A tyrosine on a helix of TusB, a sulfurtransferase complex subunit from Thermodesulfobacteriota, sits at the heart of the site that this antibody Fv is designed to cover. Around it lie two arginines, a methionine and a short loop in which two alanines flank an aspartate.

The target sequence is: MLFLLTTADASVLDTVDRLAADEDKELLLISDAVYLSREAMAEALSSHSIDEVYAEEAALAKRGIKPAAAWEAVSMERIVEIVLDGKKLVQL

The starting design is: VH: QVQLQQWGAGLLKPSETLSLTCAVYGGSVSSYFWSWIRQPPGKGLEWIGEIFGDVYTNYNPSLKSRVTMSVDTSKNQFSLKVSSVTAADTAVYFCARMDASILALDVWGKGTTVTVSS VL: QSVLTQPPSASGTPGQRVSISCSGSSSNDGISNVWWYQQLPGTAPKLLIFENDERPSGVPDRFSGSKSGTSASLAISGLRSEDEADYYCAALLIDTELVVFGTGTKVTVL

Co-folded model of the target and the binder:
Amino acid sequence: MLFLLTTADASVLDTVDRLAADEDKELLLISDAVYLSREAMAEALSSHSIDEVYAEEAALAKRGIKPAAAWEAVSMERIVEIVLDGKKLVQL
Amino acid sequence: QVQLQQWGAGLLKPSETLSLTCAVYGGSVSSYFWSWIRQPPGKGLEWIGEIFGDVYTNYNPSLKSRVTMSVDTSKNQFSLKVSSVTAADTAVYFCARMDASILALDVWGKGTTVTVSS
Amino acid sequence: QSVLTQPPSASGTPGQRVSISCSGSSSNDGISNVWWYQQLPGTAPKLLIFENDERPSGVPDRFSGSKSGTSASLAISGLRSEDEADYYCAALLIDTELVVFGTGTKVTVL
Repeated sequence: MLFLLTTADASVLDTVDRLAADEDKELLLISDAVYLSREAMAEALSSHSIDEVYAEEAALAKRGIKPAAAWEAVSMERIVEIVLDGKKLVQL
Repeated sequence: QVQLQQWGAGLLKPSETLSLTCAVYGGSVSSYFWSWIRQPPGKGLEWIGEIFGDVYTNYNPSLKSRVTMSVDTSKNQFSLKVSSVTAADTAVYFCARMDASILALDVWGKGTTVTVSS
Repeated sequence: QSVLTQPPSASGTPGQRVSISCSGSSSNDGISNVWWYQQLPGTAPKLLIFENDERPSGVPDRFSGSKSGTSASLAISGLRSEDEADYYCAALLIDTELVVFGTGTKVTVL
């Protein structure tokens, strides 16, 4: 299941857990939510069994930050590929 | 508008535990990253650490062994504890909000003066 | 030890332009976008610049910022007596994600 996040809110990971149930958990982080892709967040995301994290490259550059090494900075072209891959998409 | 109100004991003896609280008004404590910053008399600003809900904390390595932060969502508050204080911990302590949209500490509390007797 | 170095003081007469540098260590991997704070005596810091060169609502356009690599600058044009304050840069260290403040600059209006 692919979760589209646009804001940084601490309660969102519990919501992801409830909606995904036993499905794979992938995060697509846009705008303010790219702040969740930082290395400091990696342990917390791992504790929620997040399988993949994609962070909008333009939003990272605007803030001057990088994602954790385990995660992927993604261009608009890559975002389109991820969204069209046929996974269930939920926007939070 | 988000506003921060902070309080705690202002006079401590060496070895005691500093305990400060910051209440959040006009927003949710879960919706932002929250920081504590201190400023010794006549000196610069030192970031102590940040907290994000019950999800994570990140502390300044120089203080990490003595620092604990927590959030109380029912009271919409976050807190700082610094154990084993010395005179070097004498400072004004500020709470502040990190706004992820601009990546800056944009809202600050008024500060709490903490003095550790020698 | 601060990662961000500023001059300890700067001064000018009313109407002049004052610039304050903020320099990162050359041994670091880098810093985020830079923020600037004005701190009047006995008060909390006030956000003056974010994203290197953006002003919050209510900050006069005589305050301007810039960044090149790990170096940043704050300029105050049309200097006024109320600009007499301490000024701090700040950033997020990219590798450790620690927030660091500059060493601070006292601006004096002559």

All the structures and effects described here are predictions from a model, and none has been checked by experiment. Antibody residues are labelled HC or LC for the heavy or light chain, and are numbered sequentially along each chain, not by an antibody scheme. Residues without a chain label belong to TusB. Each variant makes one substitution in the working design, the best so far, and is compared with it.

Changing LC Leu92 to Tyr, in CDR-L3, leaves predicted binding about the same. The leucine only grazes Arg38 and Ile65, whereas the tyrosine rests against both and hydrogen-bonds to Arg38. However, other antibody residues lose contacts with Tyr35, Met41 and Arg63, which may cancel the gain. The leucine stays.

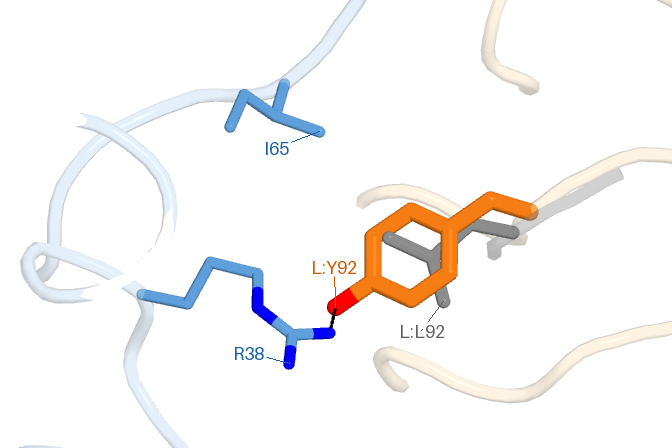
LC Leu92 to Tyr beside Arg38 and Ile65, with the old side chain in gray, the new one in orange and target residues in blue. Here and below, any dashes link polar atoms that lie close in one sampled model; the text goes by what most predictions agree on, which may be fewer bonds.

With HC Met98 to Leu, in CDR-H3, the antibody is predicted to bind more tightly. Both side chains lie against Tyr35, and no new contact accounts for the improvement. Leucine is branched and less flexible, so it may cost less to hold in place beside the ring. This variant becomes the working design.

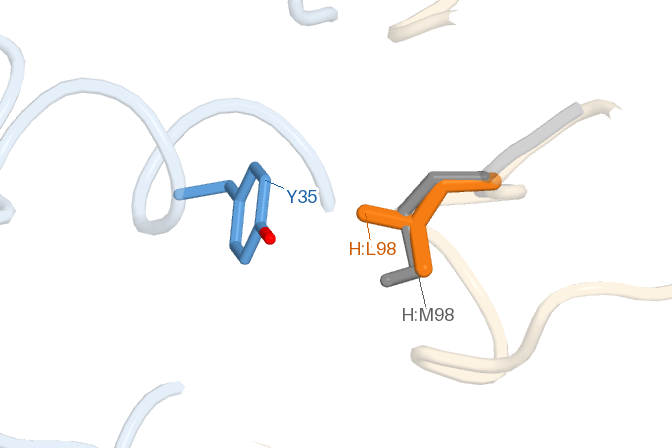
HC Met98 to Leu, shown with the target's Tyr35.

HC Ser31 to Arg, in CDR-H1, is predicted to bind more weakly and is set aside. The serine hydrogen-bonds to Asp9, while the arginine lies along Thr7 and Asp9 without forming a salt bridge. HC Ser30 picks up a bond to Asp9, but LC Glu97 loses its salt bridge to Arg38. Placing a positive charge near an acid does not ensure that they pair.

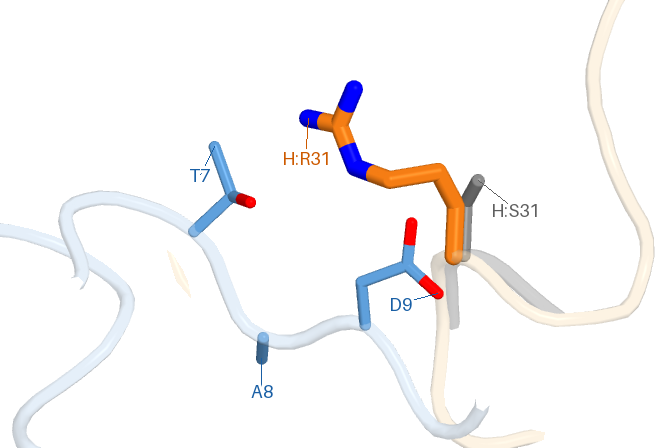
HC Ser31 to Arg, next to Thr7, Ala8 and Asp9.

Substituting HC Ala100 to Asn, in CDR-H3, makes predicted binding far weaker. Asparagine keeps the alanine's contact with Tyr35 and its backbone hydrogen bond to Arg63, and also reaches Asp32. In CDR-H2, though, HC Val55 leaves Ala10 and Met41, and HC Tyr56 loses a hydrogen bond to Arg38. Accommodating the amide may shift how the antibody sits, and the alanine is retained.

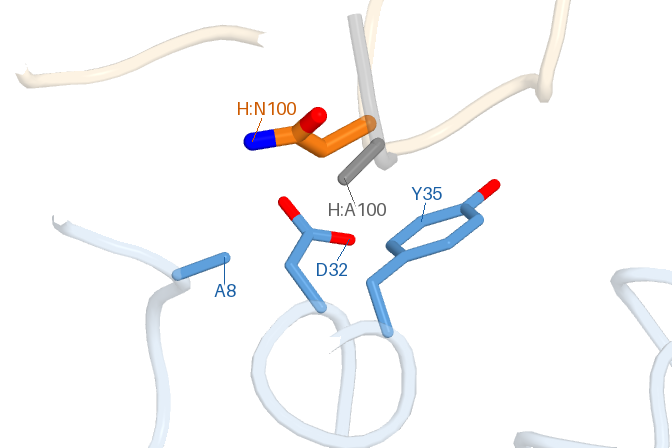
HC Ala100 to Asn, with Ala8, Asp32 and Tyr35.

The variant carrying LC Leu92 to Ile is predicted to bind more tightly. Leucine only brushes Tyr35, but isoleucine settles against it. Contacts also form between HC Phe33 and Ala8, LC Asn33 and Arg63, and LC Ile94 and Ile65. Branching nearer the backbone seems to suit this space, where the larger tyrosine brings no net benefit. The isoleucine joins HC Leu98 in the working design.

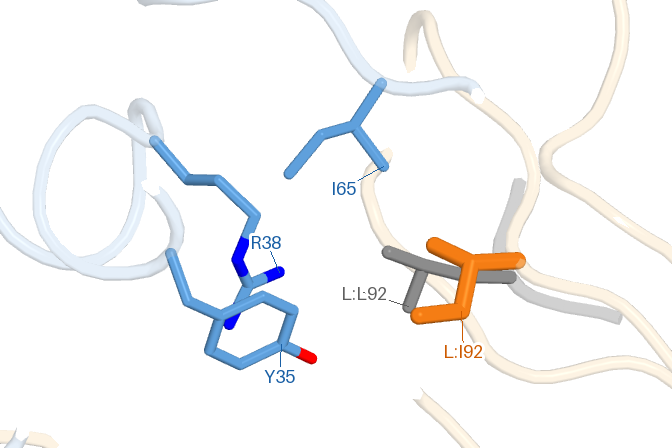
LC Leu92 to Ile, among Tyr35, Arg38 and Ile65.

HC Asn58 to Leu, in CDR-H2, tightens predicted binding and is carried forward. Neither side chain makes a lasting contact with TusB, so the effect is probably indirect. In the variant, HC Phe33 reaches Leu36 and HC Glu50 hydrogen-bonds to Tyr35, suggesting that the leucine helps to position residues that do meet the target.

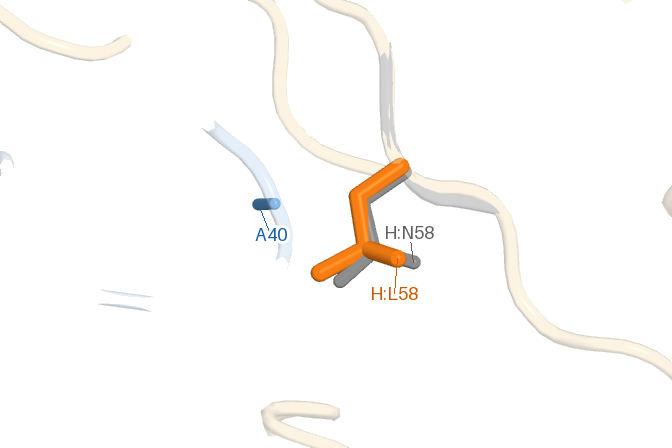
HC Asn58 to Leu, with the target's Ala40 in view.

When HC Gly53 is changed to Asn, also in CDR-H2, the antibody is predicted to bind far more weakly. Either residue only skims Ala10, but the neighbouring HC Phe52 loses Ala8 and HC Val55 loses Ala10. Glycine takes little room and allows unusual backbone angles, which this loop may need. It stays in the working design.

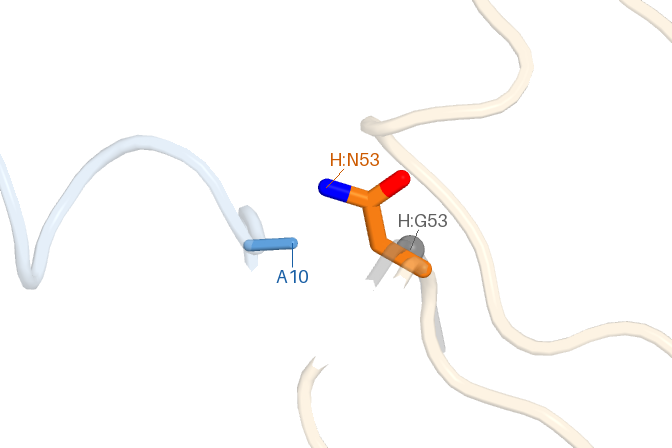
HC Gly53 to Asn, near Ala10.

Far weaker binding is predicted for HC Phe52 to Val. The phenylalanine ring spans Ala8, Asp9, Ala10, Leu36 and Met41, a largely nonpolar patch running from the target's loop to its helical surface. With valine, the antibody cannot be placed reliably on TusB, so there are no new contacts to interpret. The short side chain presumably cannot bridge the patch, and it is dropped.

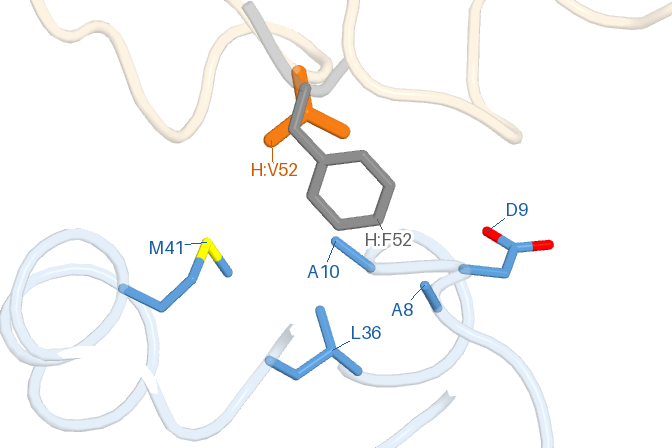
HC Phe52 to Val, with Ala8, Asp9, Ala10, Leu36 and Met41.

LC Glu97 to Val, in CDR-L3, is also predicted to bind much more weakly. The glutamate forms a salt bridge with Arg38 and accepts hydrogen bonds from the backbone of Glu39 and Ala40. A valine side chain can do neither, which probably explains why the variant yields no dependable model of the complex. The glutamate is kept.

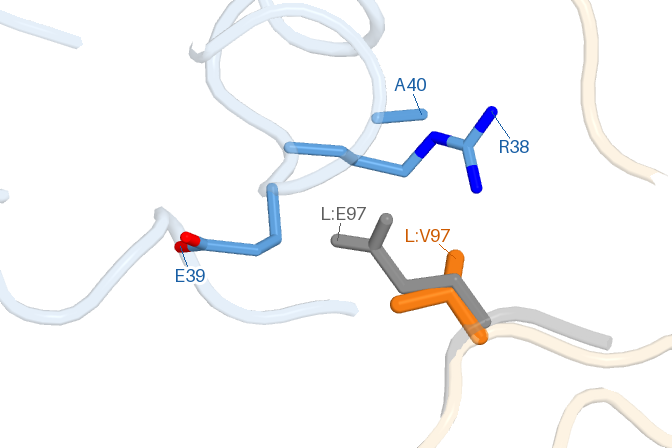
LC Glu97 to Val, overlaid on the working design's pose beside Arg38, Glu39 and Ala40.

Taking HC Phe52 to Leu greatly weakens predicted binding. Leucine still touches Ala10 and Met41 but gives up Ala8, Asp9 and Leu36, while HC Val55 comes away from Ala10 and Met41. Hydrophobic character alone seems insufficient without the reach and flat face of the ring, so the working design is unchanged.

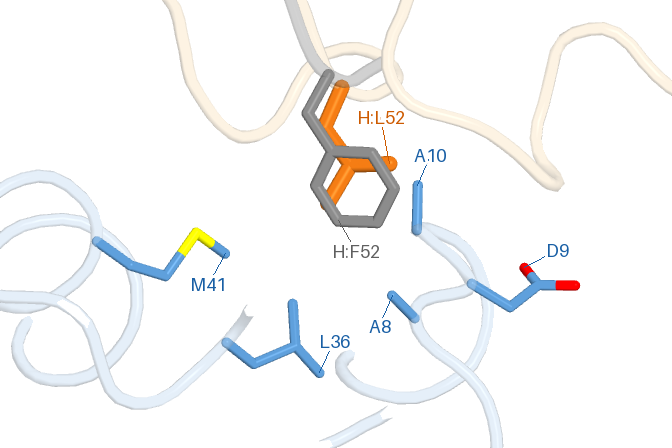
HC Phe52 to Leu, with Ala8, Asp9, Ala10, Leu36 and Met41.

The HC Leu98 to Tyr variant is predicted to bind more weakly. The new ring keeps the contact with Tyr35 and adds a hydrogen bond to it, and LC Asp95 gains a salt bridge with Lys66. In exchange, HC Glu50 loses its own bond to Tyr35 and HC Phe33 leaves Leu36. Leucine, which is retained, appears to fit here better than either flexible methionine or bulky tyrosine.

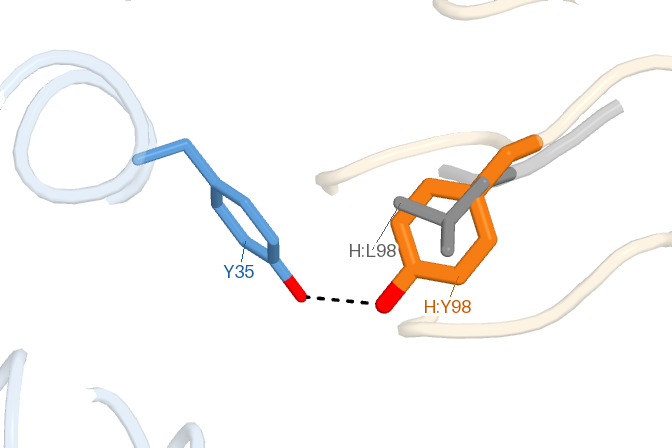
HC Leu98 to Tyr, beside the target's Tyr35.

With HC Phe33 to Asn, in CDR-H1, predicted binding is far weaker. Phenylalanine lies against Ala8, Tyr35 and Leu36, whereas asparagine scarcely reaches Tyr35. Backbone hydrogen bonds from HC Ser30 to Ala10 and from LC Asn33 to Arg63 also disappear. The small polar group probably leaves this nonpolar surface poorly covered, and it is not adopted.

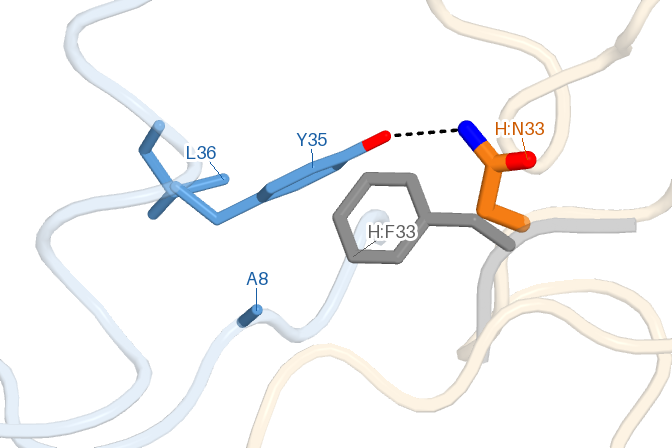
HC Phe33 to Asn, with Ala8, Tyr35 and Leu36.

HC Ala100 to His is predicted to bind about as tightly as the working design, which keeps its alanine. Histidine preserves the contacts with Tyr35 and Arg63 and adds Ala8 and Asp32, while HC Asp99 no longer sits near the like-charged Asp32. The contacts do not explain why this brings no gain. Since histidine is tolerated, size alone is unlikely to be the trouble with asparagine here.

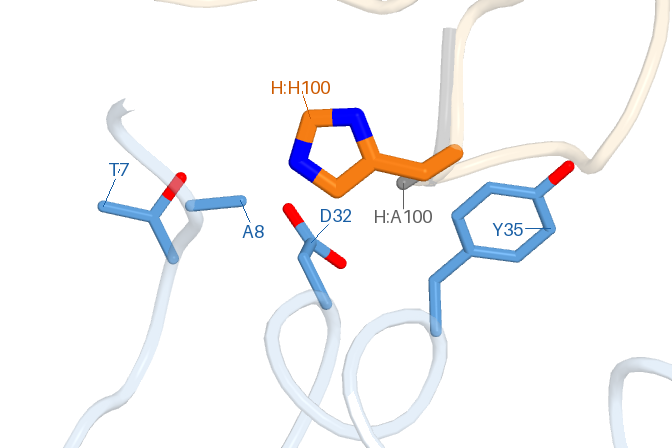
HC Ala100 to His, among Thr7, Ala8, Asp32 and Tyr35.

Changing HC Phe52 to Tyr gives a variant predicted to bind far more weakly. Tyrosine hydrogen-bonds to Asp9 and the backbone of Ala10, but no longer contacts Ala8, Leu36 or Met41. HC Ser30 and HC Val55 lose their hold on Ala10 as well. The hydroxyl seems to draw the ring off the nonpolar patch, so phenylalanine remains.

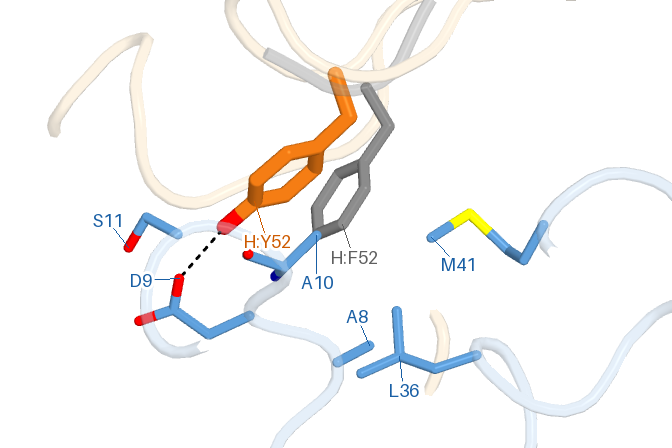
HC Phe52 to Tyr, with Ala8 through Ser11, Leu36 and Met41.

For LC Glu97 to Tyr, the prediction is much weaker binding, and the variant is discarded. As with valine, no trustworthy arrangement of the complex emerges. Tyrosine can form hydrogen bonds, but its neutral ring is probably a poor stand-in for a carboxylate that engages both Arg38 and the adjoining backbone.

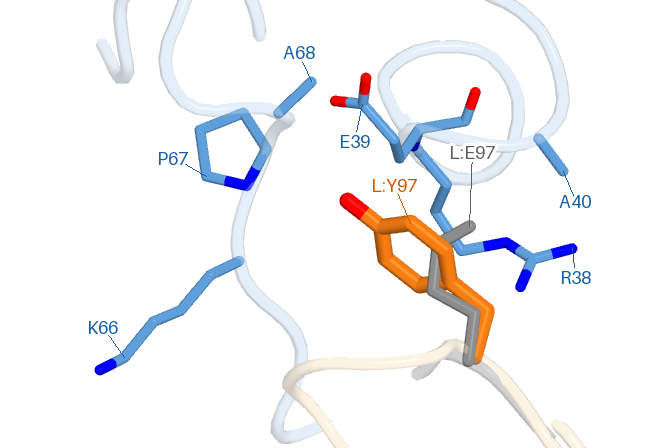
LC Glu97 to Tyr, overlaid on the working design's pose with Arg38 through Ala40 and Lys66 through Ala68.

HC Tyr56 to Gly, in CDR-H2, sharply weakens predicted binding. The tyrosine hydrogen-bonds to Arg38 and covers Ala40 and Met41, while glycine leaves only a glancing contact with Ala40. HC Phe33 also moves from Ala8 and Leu36 to Met41, and HC Glu50 loses its bond to Tyr35. New contacts with Ala44 and Lys66 apparently cannot make up for the ring, which is retained.

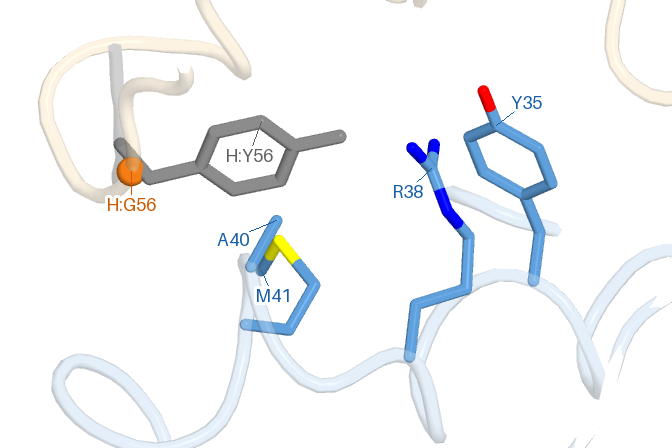
HC Tyr56 to Gly, with Tyr35, Arg38, Ala40 and Met41.

The antibody with LC Glu97 to Asp is predicted to bind more weakly. Aspartate keeps the salt bridge to Arg38 and the bonds to the Glu39 and Ala40 backbone, which may be why it costs less than valine or tyrosine. Its packing shifts from Glu39 to Ala40, and HC Phe33 loses Leu36. The shorter side chain may make the same bonds with poorer geometry, and glutamate stays.

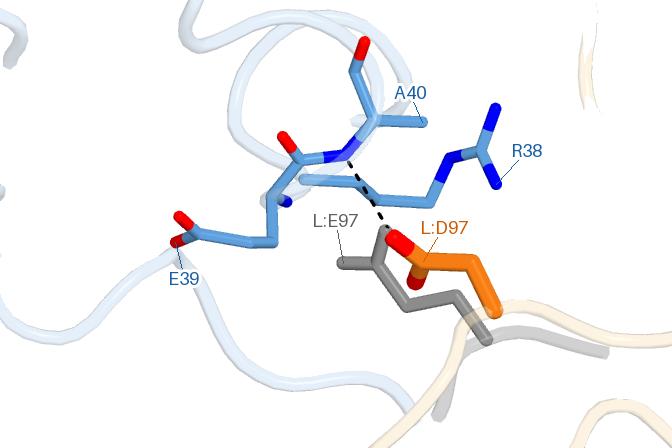
LC Glu97 to Asp, beside Arg38, Glu39 and Ala40.

The best design overall combines HC Met98 to Leu, LC Leu92 to Ile and HC Asn58 to Leu. It is predicted to bind far more tightly than the starting design, and its interface is modelled with confidence.

Its sequence is: VH: QVQLQQWGAGLLKPSETLSLTCAVYGGSVSSYFWSWIRQPPGKGLEWIGEIFGDVYTLYNPSLKSRVTMSVDTSKNQFSLKVSSVTAADTAVYFCARLDASILALDVWGKGTTVTVSS VL: QSVLTQPPSASGTPGQRVSISCSGSSSNDGISNVWWYQQLPGTAPKLLIFENDERPSGVPDRFSGSKSGTSASLAISGLRSEDEADYYCAAILIDTELVVFGTGTKVTVL

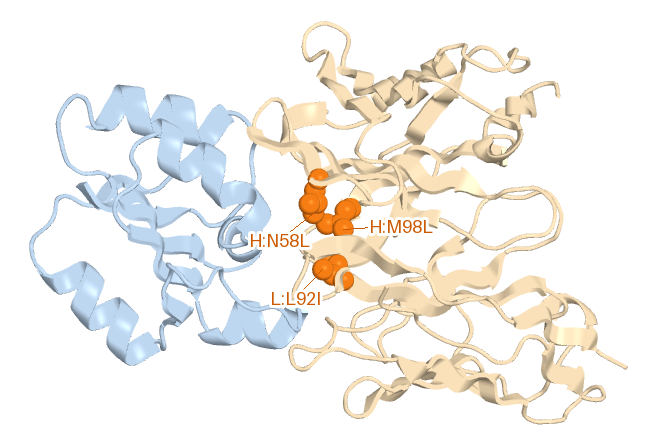
The whole final complex, with TusB in pale blue, the antibody in pale orange and the side chains that differ from the start as orange spheres.

Against TusB, the predictions favor a close-fitting nonpolar surround for Tyr35: phenylalanine at HC 33, leucine at HC 98 and isoleucine at LC 92, with alanine or histidine at HC 100. The patch formed by Ala8, Ala10, Leu36 and Met41 is best served by phenylalanine at HC 52, with glycine next to it at HC 53. Around Arg38, the preference is for tyrosine at HC 56 and an acid at LC 97, where glutamate outranks aspartate. Serine at HC 31 suits Asp9, and leucine at HC 58 appears to help without steadily touching the target.

The predictions disfavor shrinking the aromatic side chains at HC 33, 52 and 56, adding a hydroxyl at HC 52, or removing the charge at LC 97. They also go against arginine at HC 31, tyrosine at HC 98 and asparagine at HC 53 or 100. At this site, an added hydrogen bond brings no predicted gain when existing packing is lost along with it.